# Mutational analysis of a nanobody designed against Synechocystis glutaminase

## The binding surface

The surface covered by the binder consisted of one face of a helix, the loop immediately following it, and two other loop segments nearby. It combined exposed leucines and prolines with amide and acidic side chains. The target was the glutaminase (glsA) of Synechocystis sp., and the binder was a nanobody (VHH). None of the designs was made or assayed, and all structures and effects on binding were computed.

Target sequence: MGIGVNSDPKVVHHQSIPKPNAMAIANYRAITTKQWQTWVEAARLQALNGKLPQYIPQLSLVDPGNFALDIGDQNGIIYEAGDTDLTFSLMSVVKPFLWLYILHHRGWQWAEQKVGDRPSHLPFNSVEQLEQDGGYPRNTMVNSGAICLAGHIPGATIEQRCENFLTWLNHTAQCQLWLDQELLASVHSLPNPRNLAIAHLLAAKGYVEDATLALETYNQLCCLSGCLKDLFKLGLMLQCPQPPLQPDTTARVKATMAKAGLYEMSEAFFRRTGFICKSGVSGLILACLPAPSPTIFACYSPPLNEEGNPVAPLALLEFLAEFTSRN

Starting nanobody sequence: EVQLVESGGGLVQPGGSLRLSCAASGFTFSSYGMAWYRQAPGKGRELVAGIYSGGSTSYADSVKGRFTISRDNAKNTLYLQMNSLRPEDTAVYYCATSQWLEYGHKTDYWGQGTLVTVSS

The predicted pose of the binder on its target:
Amino acid sequence: MGIGVNSDPKVVHHQSIPKPNAMAIANYRAITTKQWQTWVEAARLQALNGKLPQYIPQLSLVDPGNFALDIGDQNGIIYEAGDTDLTFSLMSVVKPFLWLYILHHRGWQWAEQKVGDRPSHLPFNSVEQLEQDGGYPRNTMVNSGAICLAGHIPGATIEQRCENFLTWLNHTAQCQLWLDQELLASVHSLPNPRNLAIAHLLAAKGYVEDATLALETYNQLCCLSGCLKDLFKLGLMLQCPQPPLQPDTTARVKATMAKAGLYEMSEAFFRRTGFICKSGVSGLILACLPAPSPTIFACYSPPLNEEGNPVAPLALLEFLAEFTSRN
Amino acid sequence: EVQLVESGGGLVQPGGSLRLSCAASGFTFSSYGMAWYRQAPGKGRELVAGIYSGGSTSYADSVKGRFTISRDNAKNTLYLQMNSLRPEDTAVYYCATSQWLEYGHKTDYWGQGTLVTVSS
Repeated sequence: MGIGVNSDPKVVHHQSIPKPNAMAIANYRAITTKQWQTWVEAARLQALNGKLPQYIPQLSLVDPGNFALDIGDQNGIIYEAGDTDLTFSLMSVVKPFLWLYILHHRGWQWAEQKVGDRPSHLPFNSVEQLEQDGGYPRNTMVNSGAICLAGHIPGATIEQRCENFLTWLNHTAQCQLWLDQELLASVHSLPNPRNLAIAHLLAAKGYVEDATLALETYNQLCCLSGCLKDLFKLGLMLQCPQPPLQPDTTARVKATMAKAGLYEMSEAFFRRTGFICKSGVSGLILACLPAPSPTIFACYSPPLNEEGNPVAPLALLEFLAEFTSRN
Repeated sequence: EVQLVESGGGLVQPGGSLRLSCAASGFTFSSYGMAWYRQAPGKGRELVAGIYSGGSTSYADSVKGRFTISRDNAKNTLYLQMNSLRPEDTAVYYCATSQWLEYGHKTDYWGQGTLVTVSS
């Protein structure tokens, strides 16, 4: 949407979600336990061809066989597999909730002056895309948008900014997320010249006040960690928002996820399946599955494909999409 | 055509050792991750150990420290070294892989299995 229409002072526009090419209506509760077990086995076998990320040392050392899956709705869990007590960082999965935070507290009209809602033509961490757009980030699922928004979380220090966001998110979604200090140290142990350049360009163009505060707040948000139950509750918040969180606000977040939540494959995958997803390099996919019952898919499996999406969670979503198109 | 042929199973006393082999053919062996699964009588099939395409390994909790997965790409062979065997390790052991095909379809390949019996 991103429109600042000064001559039309009071029009409230709902963010539209692009329609998928085929509407799949699914009764996920009709899938048998044996079918789920077969799909999980096949998905985990596919994950053997994935790789752990090497650029964050703590993520490169996890057990690649770690696995946890919940699928369910507001009435409870439909299917659960793996070790649901495993902990993981959110990494990029935090980005939808940062967008939700900003939209909830600052409103859409303020937020659109800082970030757009369009797909990027270049990679999610591209400095060139940000330069071409005069420092205006394409959307909140790319690093420039997320760093920009992190720079606008209130707080006198980086730690206060992270704590303000964390406390709000835990309260609103009823989660028990925490800042993983060992992972944060691991993130600091390697240079990230692309994110540094992005933060400086945002500051130079006036989109953030302080490049260092924005970047370091962003780094801390990416290191917020939890377990599968927390991830499921984050999905439930998006699918079934409760007051004071407005449905229009979560709808805007989901529209951005549909366009940009799975890197290069985002729009094609959404148009084919109707599934609204966000992946994270720790091995996460959080997905909102279509009606008639608002359904949440939350899955953790560390091995990634070449685009950086987790292999087993993506395979499970492909099996679900195929199953729902036949039934 | 992809073929996976397990060997090395047999009868062994508790505390003993066995080394399983899986001869692979019909694909570029070094490009794919490989796994050992097992199925005990009356139970579902479970992952025992995996060797991922990036070289990382993973083990079921029940076998950690006792079993070692490895591969020899020059011989197109996957191995499972099983030490400190216990009666609950008794199962048919399968070698498995998955290959990515178009449109999200995967073809899973399984060997016929080799029986390991751990008993006095």

Residues were numbered sequentially along each chain, without an antibody numbering scheme. In the starting model, target L45 was surrounded by binder Y37 and W110 from the framework and A96, S98 and D108 from CDR3. Further along the helix, target Q46 met binder S98 and K106, target L48 lay against binder A35 and Y52, and target N49 formed hydrogen bonds with binder G33, S53 and S98. CDR2 also reached the target loop spanning D63 to G65. Salt bridges joined binder R45 to target E41 and binder K64 to target D63.

All mutations were in the binder. Each variant was built on and compared with the reference, meaning the best design at that point.

## CDR2 between the helix and the neighboring loop

The variant Y52->W + T107->Y was a poorer predicted binder than the starting design. Binder Y52 had rested against target A47, L48, P64 and P303 and hydrogen-bonded to the backbone of P64. Tryptophan kept these packing partners but bonded to the backbone of target A47 and L48 instead, and the nanobody shifted. Binder Y37 gained a hydrogen bond to the backbone of target E41, while binder R45 lost its salt bridge. Target L48 lost both its contact with binder A35 and its backbone pairing with binder S53. The larger ring may have displaced its neighbors, although a contribution from binder position 107, which made no lasting contact, could not be excluded.

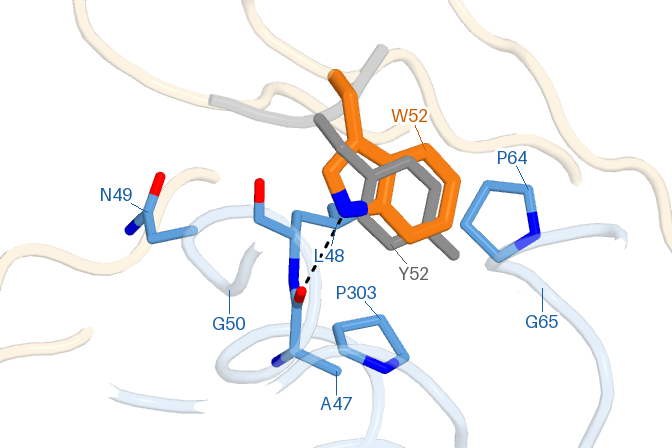
Binder Y52->W beside target A47 to G50, P64, G65 and P303, with the old side chain in gray, the new one in orange and target residues in blue. These views use one predicted model apiece and draw its polar contacts as dashes; the text goes by what most predictions agree on, which may be fewer bonds.

With S58->E + T107->Y, predicted affinity decreased sharply. Binder S58 had touched target P64 and hydrogen-bonded to target D63 and the backbone of G65. The variant could not be placed reliably on the target, so its contacts were unknown. A longer, negatively charged side chain beside target D63 was a plausible cause, but it was not examined alone.

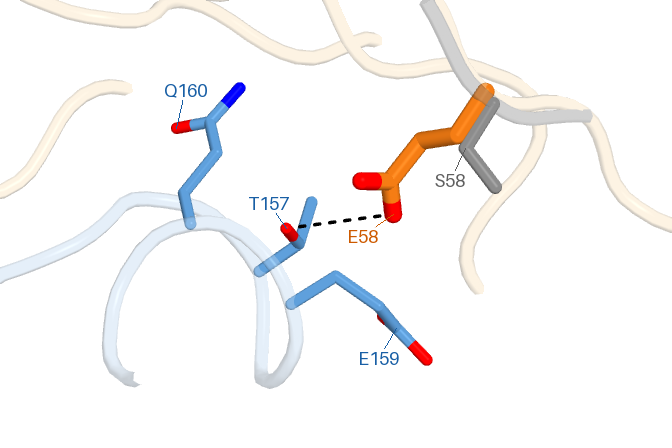
Binder S58->E with target T157, E159 and Q160, the previous binder overlaid on the new pose.

The single mutation S53->H had a negative predicted effect. Histidine preserved the backbone pairing with target L48 but lost the serine's packing against target N49 and its hydrogen bond to that residue's backbone. Elsewhere, binder Y37 and L47 formed new hydrogen bonds to the target helix, whereas binder A35 left target L48, binder R45 lost its salt bridge, and binder S58 lost its bond to target D63. A small hydroxyl appeared to suit the end of the helix better than an imidazole ring.

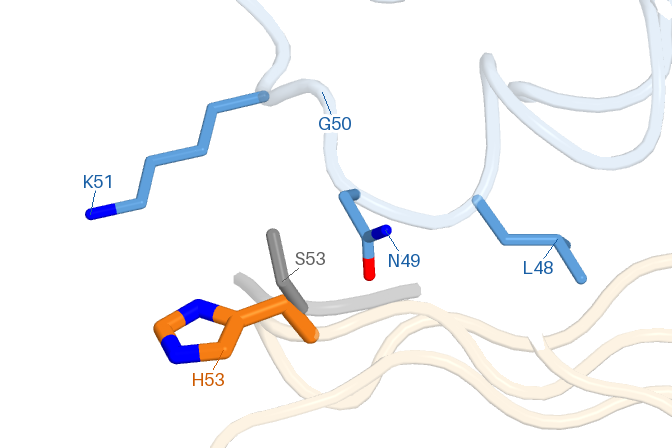
Binder S53->H next to target L48, N49, G50 and K51.

Combining S58->Y + T107->Y gave a much poorer predicted binder. No dependable binding mode emerged to show what replaced the serine's contacts with target D63, P64 and G65. Because tyrosine is uncharged, crowding against this loop offered an explanation common to both replacements of binder S58, although both had been accompanied by T107->Y.

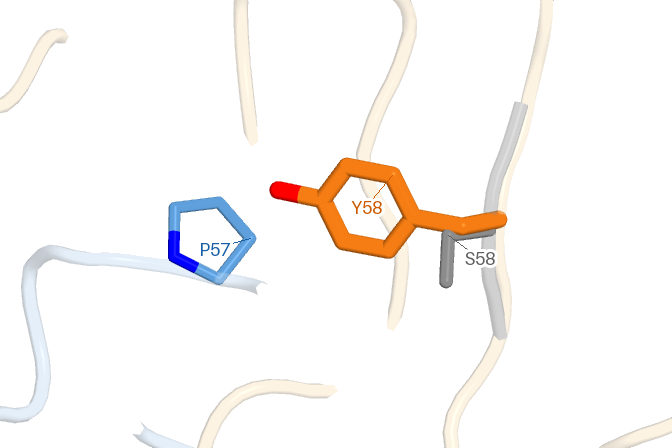
Binder S58->Y with target P57, the previous binder overlaid on the new pose.

## The CDR loops along the helix

Predicted affinity increased with S31->D + T107->Y, and this variant became the reference. Neither position contacted the target consistently before or after mutation, and binder Y52 lost its hydrogen bond to the backbone of target P64. The contacts therefore did not explain the gain. The result did show that T107->Y could be tolerated, which pointed to binder positions 52 and 58 as the likelier sources of the losses in the earlier pairs.

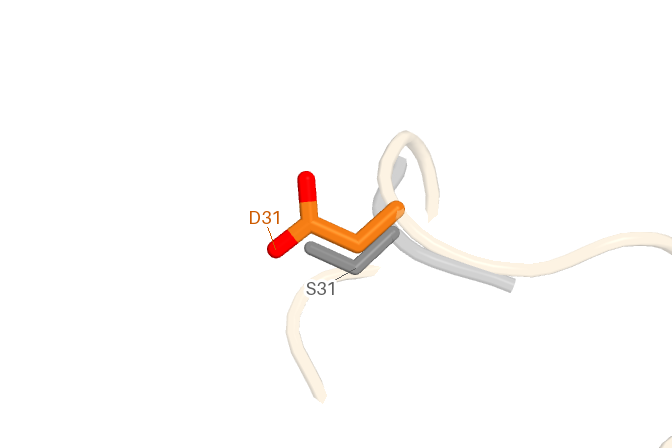
Binder S31->D, with no target residue near enough to be shown.

For D31->S + Y107->T + D108->L, the predicted effect was roughly neutral, and the reference was retained. Binder D108 had touched target L45, whereas leucine reached both L45 and A42. Binder Y52 regained its bond to target P64, and binder S58 stopped packing against that proline. The two reversions made this variant the starting design with D108->L alone. Its parity with an improved reference thus suggested that leucine suited this nonpolar part of the helix better than a charged aspartate.

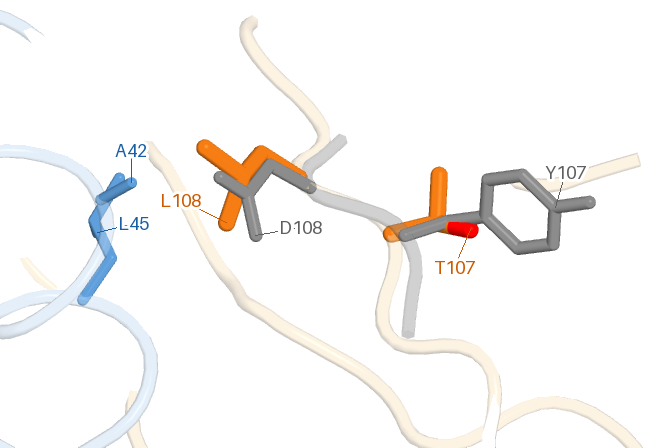
Binder Y107->T + D108->L with target A42 and L45.

The mutation Y52->V caused a large decrease in predicted affinity. The tyrosine had spanned target A47, L48, P64 and P303, and with valine the complex could not be modelled with confidence. A short, branched side chain probably could not bridge the helix and the two prolines. Together with the tryptophan variant, this suggested that the site depended on shape as well as hydrophobicity.

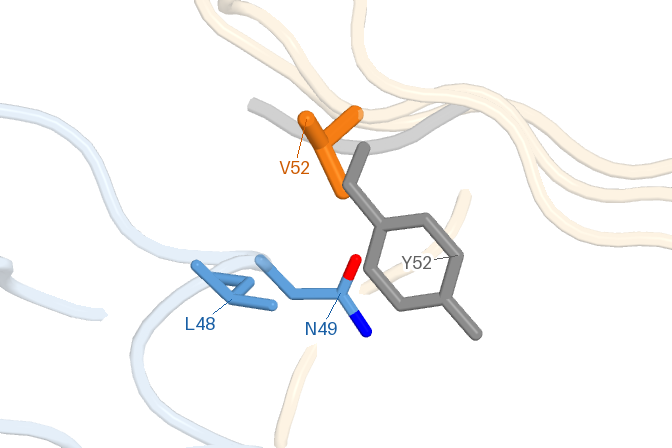
Binder Y52->V with target L48 and N49, the previous binder overlaid on the new pose.

## CDR3 and the middle of the helix

The variant K106->W + D108->Q was a better predicted binder and replaced the reference, carrying D31 and Y107 forward with it. Binder K106 had only packed against target Q46, while tryptophan both packed against it and hydrogen-bonded to it. Binder Q108 kept the contact with target L45 and extended to A42, and the nanobody's position shifted. An indole can offer a glutamine both a flat surface and a hydrogen-bond donor, and removing the charge beside target L45 agreed with the leucine result. Either mutation, or both, could have produced the gain.

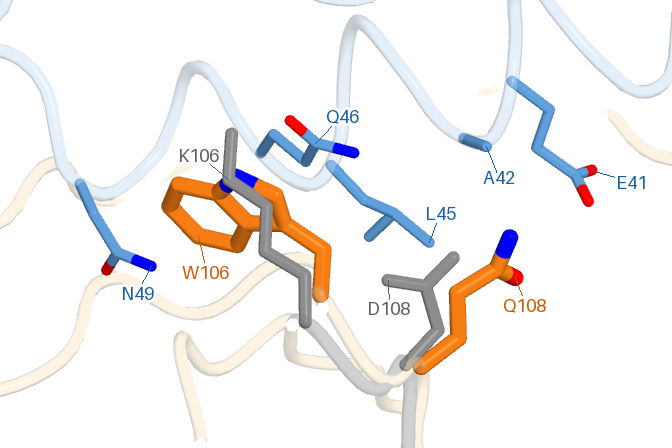
Binder K106->W + D108->Q against target E41, A42, L45, Q46 and N49.

The predicted effect of D31->S + W106->F + Q108->D was negative. Phenylalanine still lay against target Q46 but lacked the hydrogen bond, a marginal contact between binder D31 and target N49 disappeared, and the pose moved. The restored binder D108 touched target A42 and L45 just as glutamine had, so reaching A42 was evidently not sufficient. The missing donor at binder position 106 and the returning charge at 108 were both reasonable explanations.

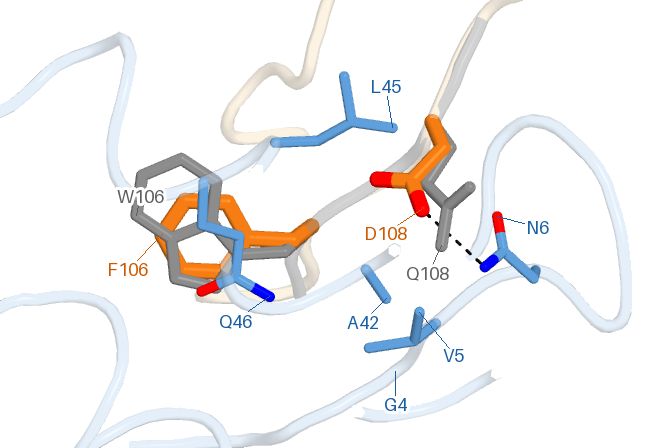
Binder W106->F + Q108->D with target G4, V5, N6, A42, L45 and Q46, the previous binder overlaid on the new pose.

Predicted affinity was essentially unchanged by D31->S + W106->Y, which was not carried forward. Tyrosine gave up target Q46, packed against target V12, A42 and F319, and paired its backbone with that of V12. Binder V2 and Q3 reached target N6, and binder S53 added a hydrogen bond to the backbone of target L48. In exchange, binder Y37 lost target E41 and binder Q108 lost target A42. These changes may have offset one another, and binder D31 did not appear essential in this setting.

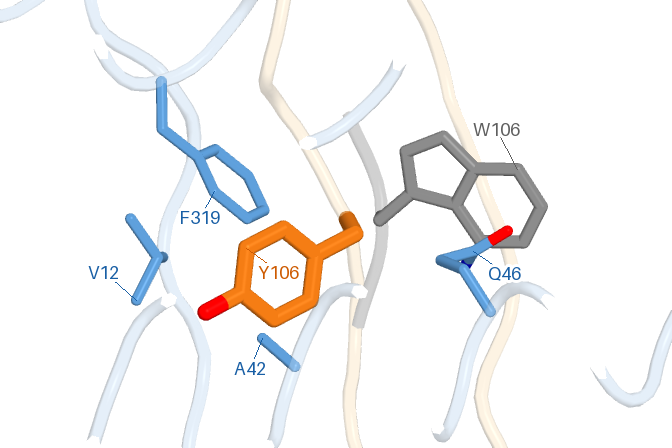
Binder W106->Y with target V12, A42, Q46 and F319, the previous binder overlaid on the new pose.

The pair Q99->T + W106->Y gave a comparable predicted binder, leaving the reference in place. Here the tyrosine stayed against target Q46, without the tryptophan's hydrogen bond. Binder position 99 only grazed target N49 with either side chain, while binder W100 gained a contact with it. The bond to target Q46 therefore seemed dispensable here, perhaps because the added packing compensated.

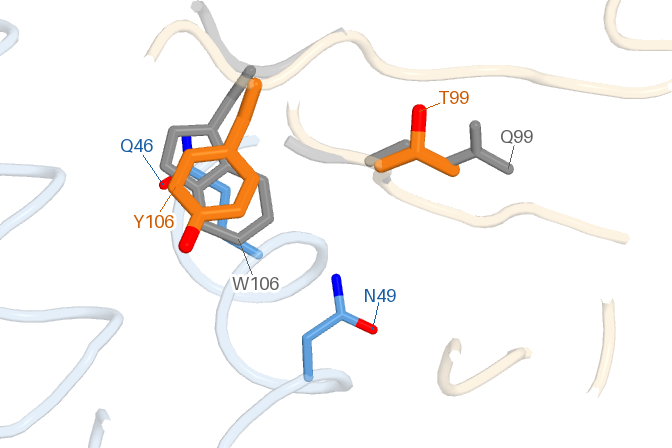
Binder Q99->T + W106->Y near target Q46 and N49.

## The flanks of CDR2 and the CDR3 loop

The mutation G50->I had a strongly negative predicted effect. Binder G50 had made only glancing contact with target L48, and the isoleucine variant yielded no reliable pose. The absence of a side chain probably left room for the target leucine, and a bulky, branched residue may have obstructed its approach.

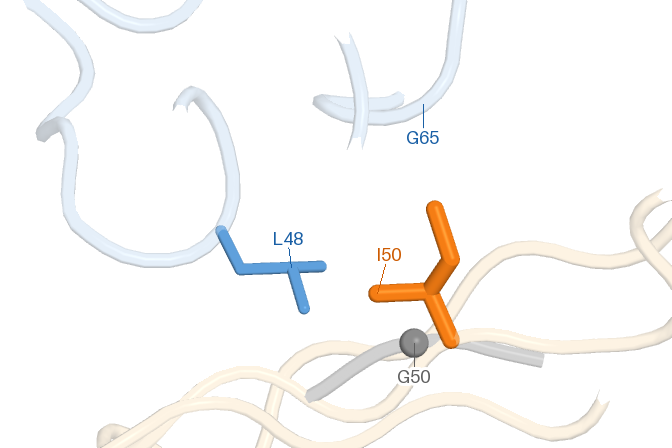
Binder G50->I with target L48 and G65.

With W100->R + Y107->T, predicted affinity increased slightly, and the variant became the reference. Neither position had a persistent target contact in either model, so the small gain had no clear structural explanation. Binder S58 lost its hydrogen bonds to target D63 and the backbone of G65, which suggested that these bonds were not the main value of serine at that position.

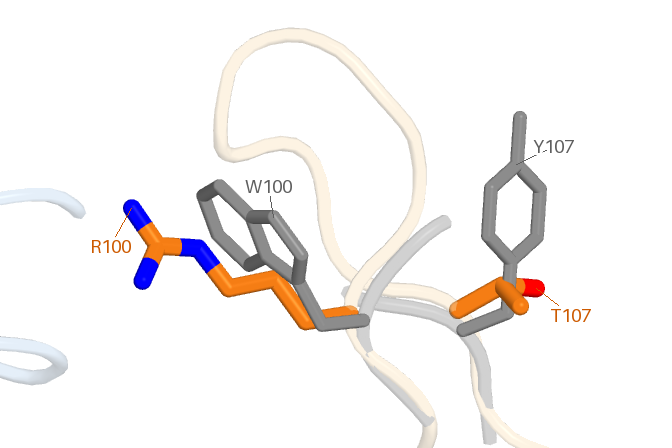
Binder W100->R + Y107->T, with no target residue near enough to be shown.

The variant S58->Y + W106->S was a far poorer predicted binder. Binder S58 had only brushed target D63, P64 and G65, whereas tyrosine packed against D63 and G65. Serine at binder position 106 retained both packing and a hydrogen bond with target Q46. New contacts linked binder S53 to target K51 and binder Y103 to target K19 and R272. Along the helix, however, binder Y37 lost target E41, binder W110 lost target L45, and binder S53 lost its bond to the backbone of target N49. Bulk at position 58 may have pushed the nanobody out of register, consistent with the other variants there, although the smaller side chain at 106 could also have contributed.

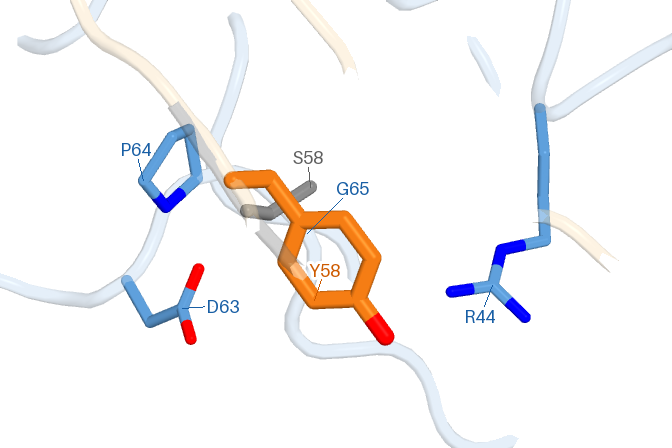
Binder S58->Y beside target R44, D63, P64 and G65.

## The whole interface

The best design overall carried S31->D + W100->R + K106->W + D108->Q and was a far better predicted binder than the starting nanobody. Its interface was modelled with confidence.

Final nanobody sequence: EVQLVESGGGLVQPGGSLRLSCAASGFTFSDYGMAWYRQAPGKGRELVAGIYSGGSTSYADSVKGRFTISRDNAKNTLYLQMNSLRPEDTAVYYCATSQRLEYGHWTQYWGQGTLVTVSS

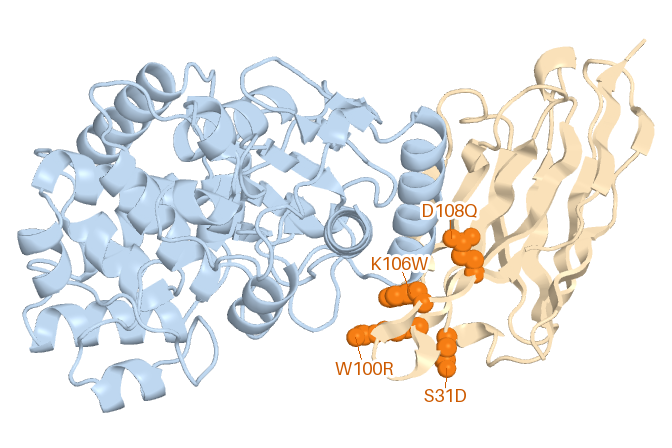
The final complex, with the target in pale blue, the binder in pale orange and the side chains that differ from the start as orange spheres.

The predictions favored a binder seated closely along the target helix. In the best model, binder Y37 and W110 covered target E41 and L45, binder R45 paired with target E41, and binder G33 and S98 hydrogen-bonded to target N49, although none of these positions was varied. In CDR3, the favored combinations placed tryptophan or tyrosine at position 106 and an uncharged residue, glutamine or leucine, at 108 beside target L45. Binder D31 and R100 arrived in favorable pairs but had no established interface role.

In CDR2, the predictions favored tyrosine at 52 to span target L48 and the two prolines, with small residues around it: glycine at 50 and serine at 53 and 58. They argued against added bulk at those three positions, valine or tryptophan at 52 and, more tentatively, a negative charge next to target L45.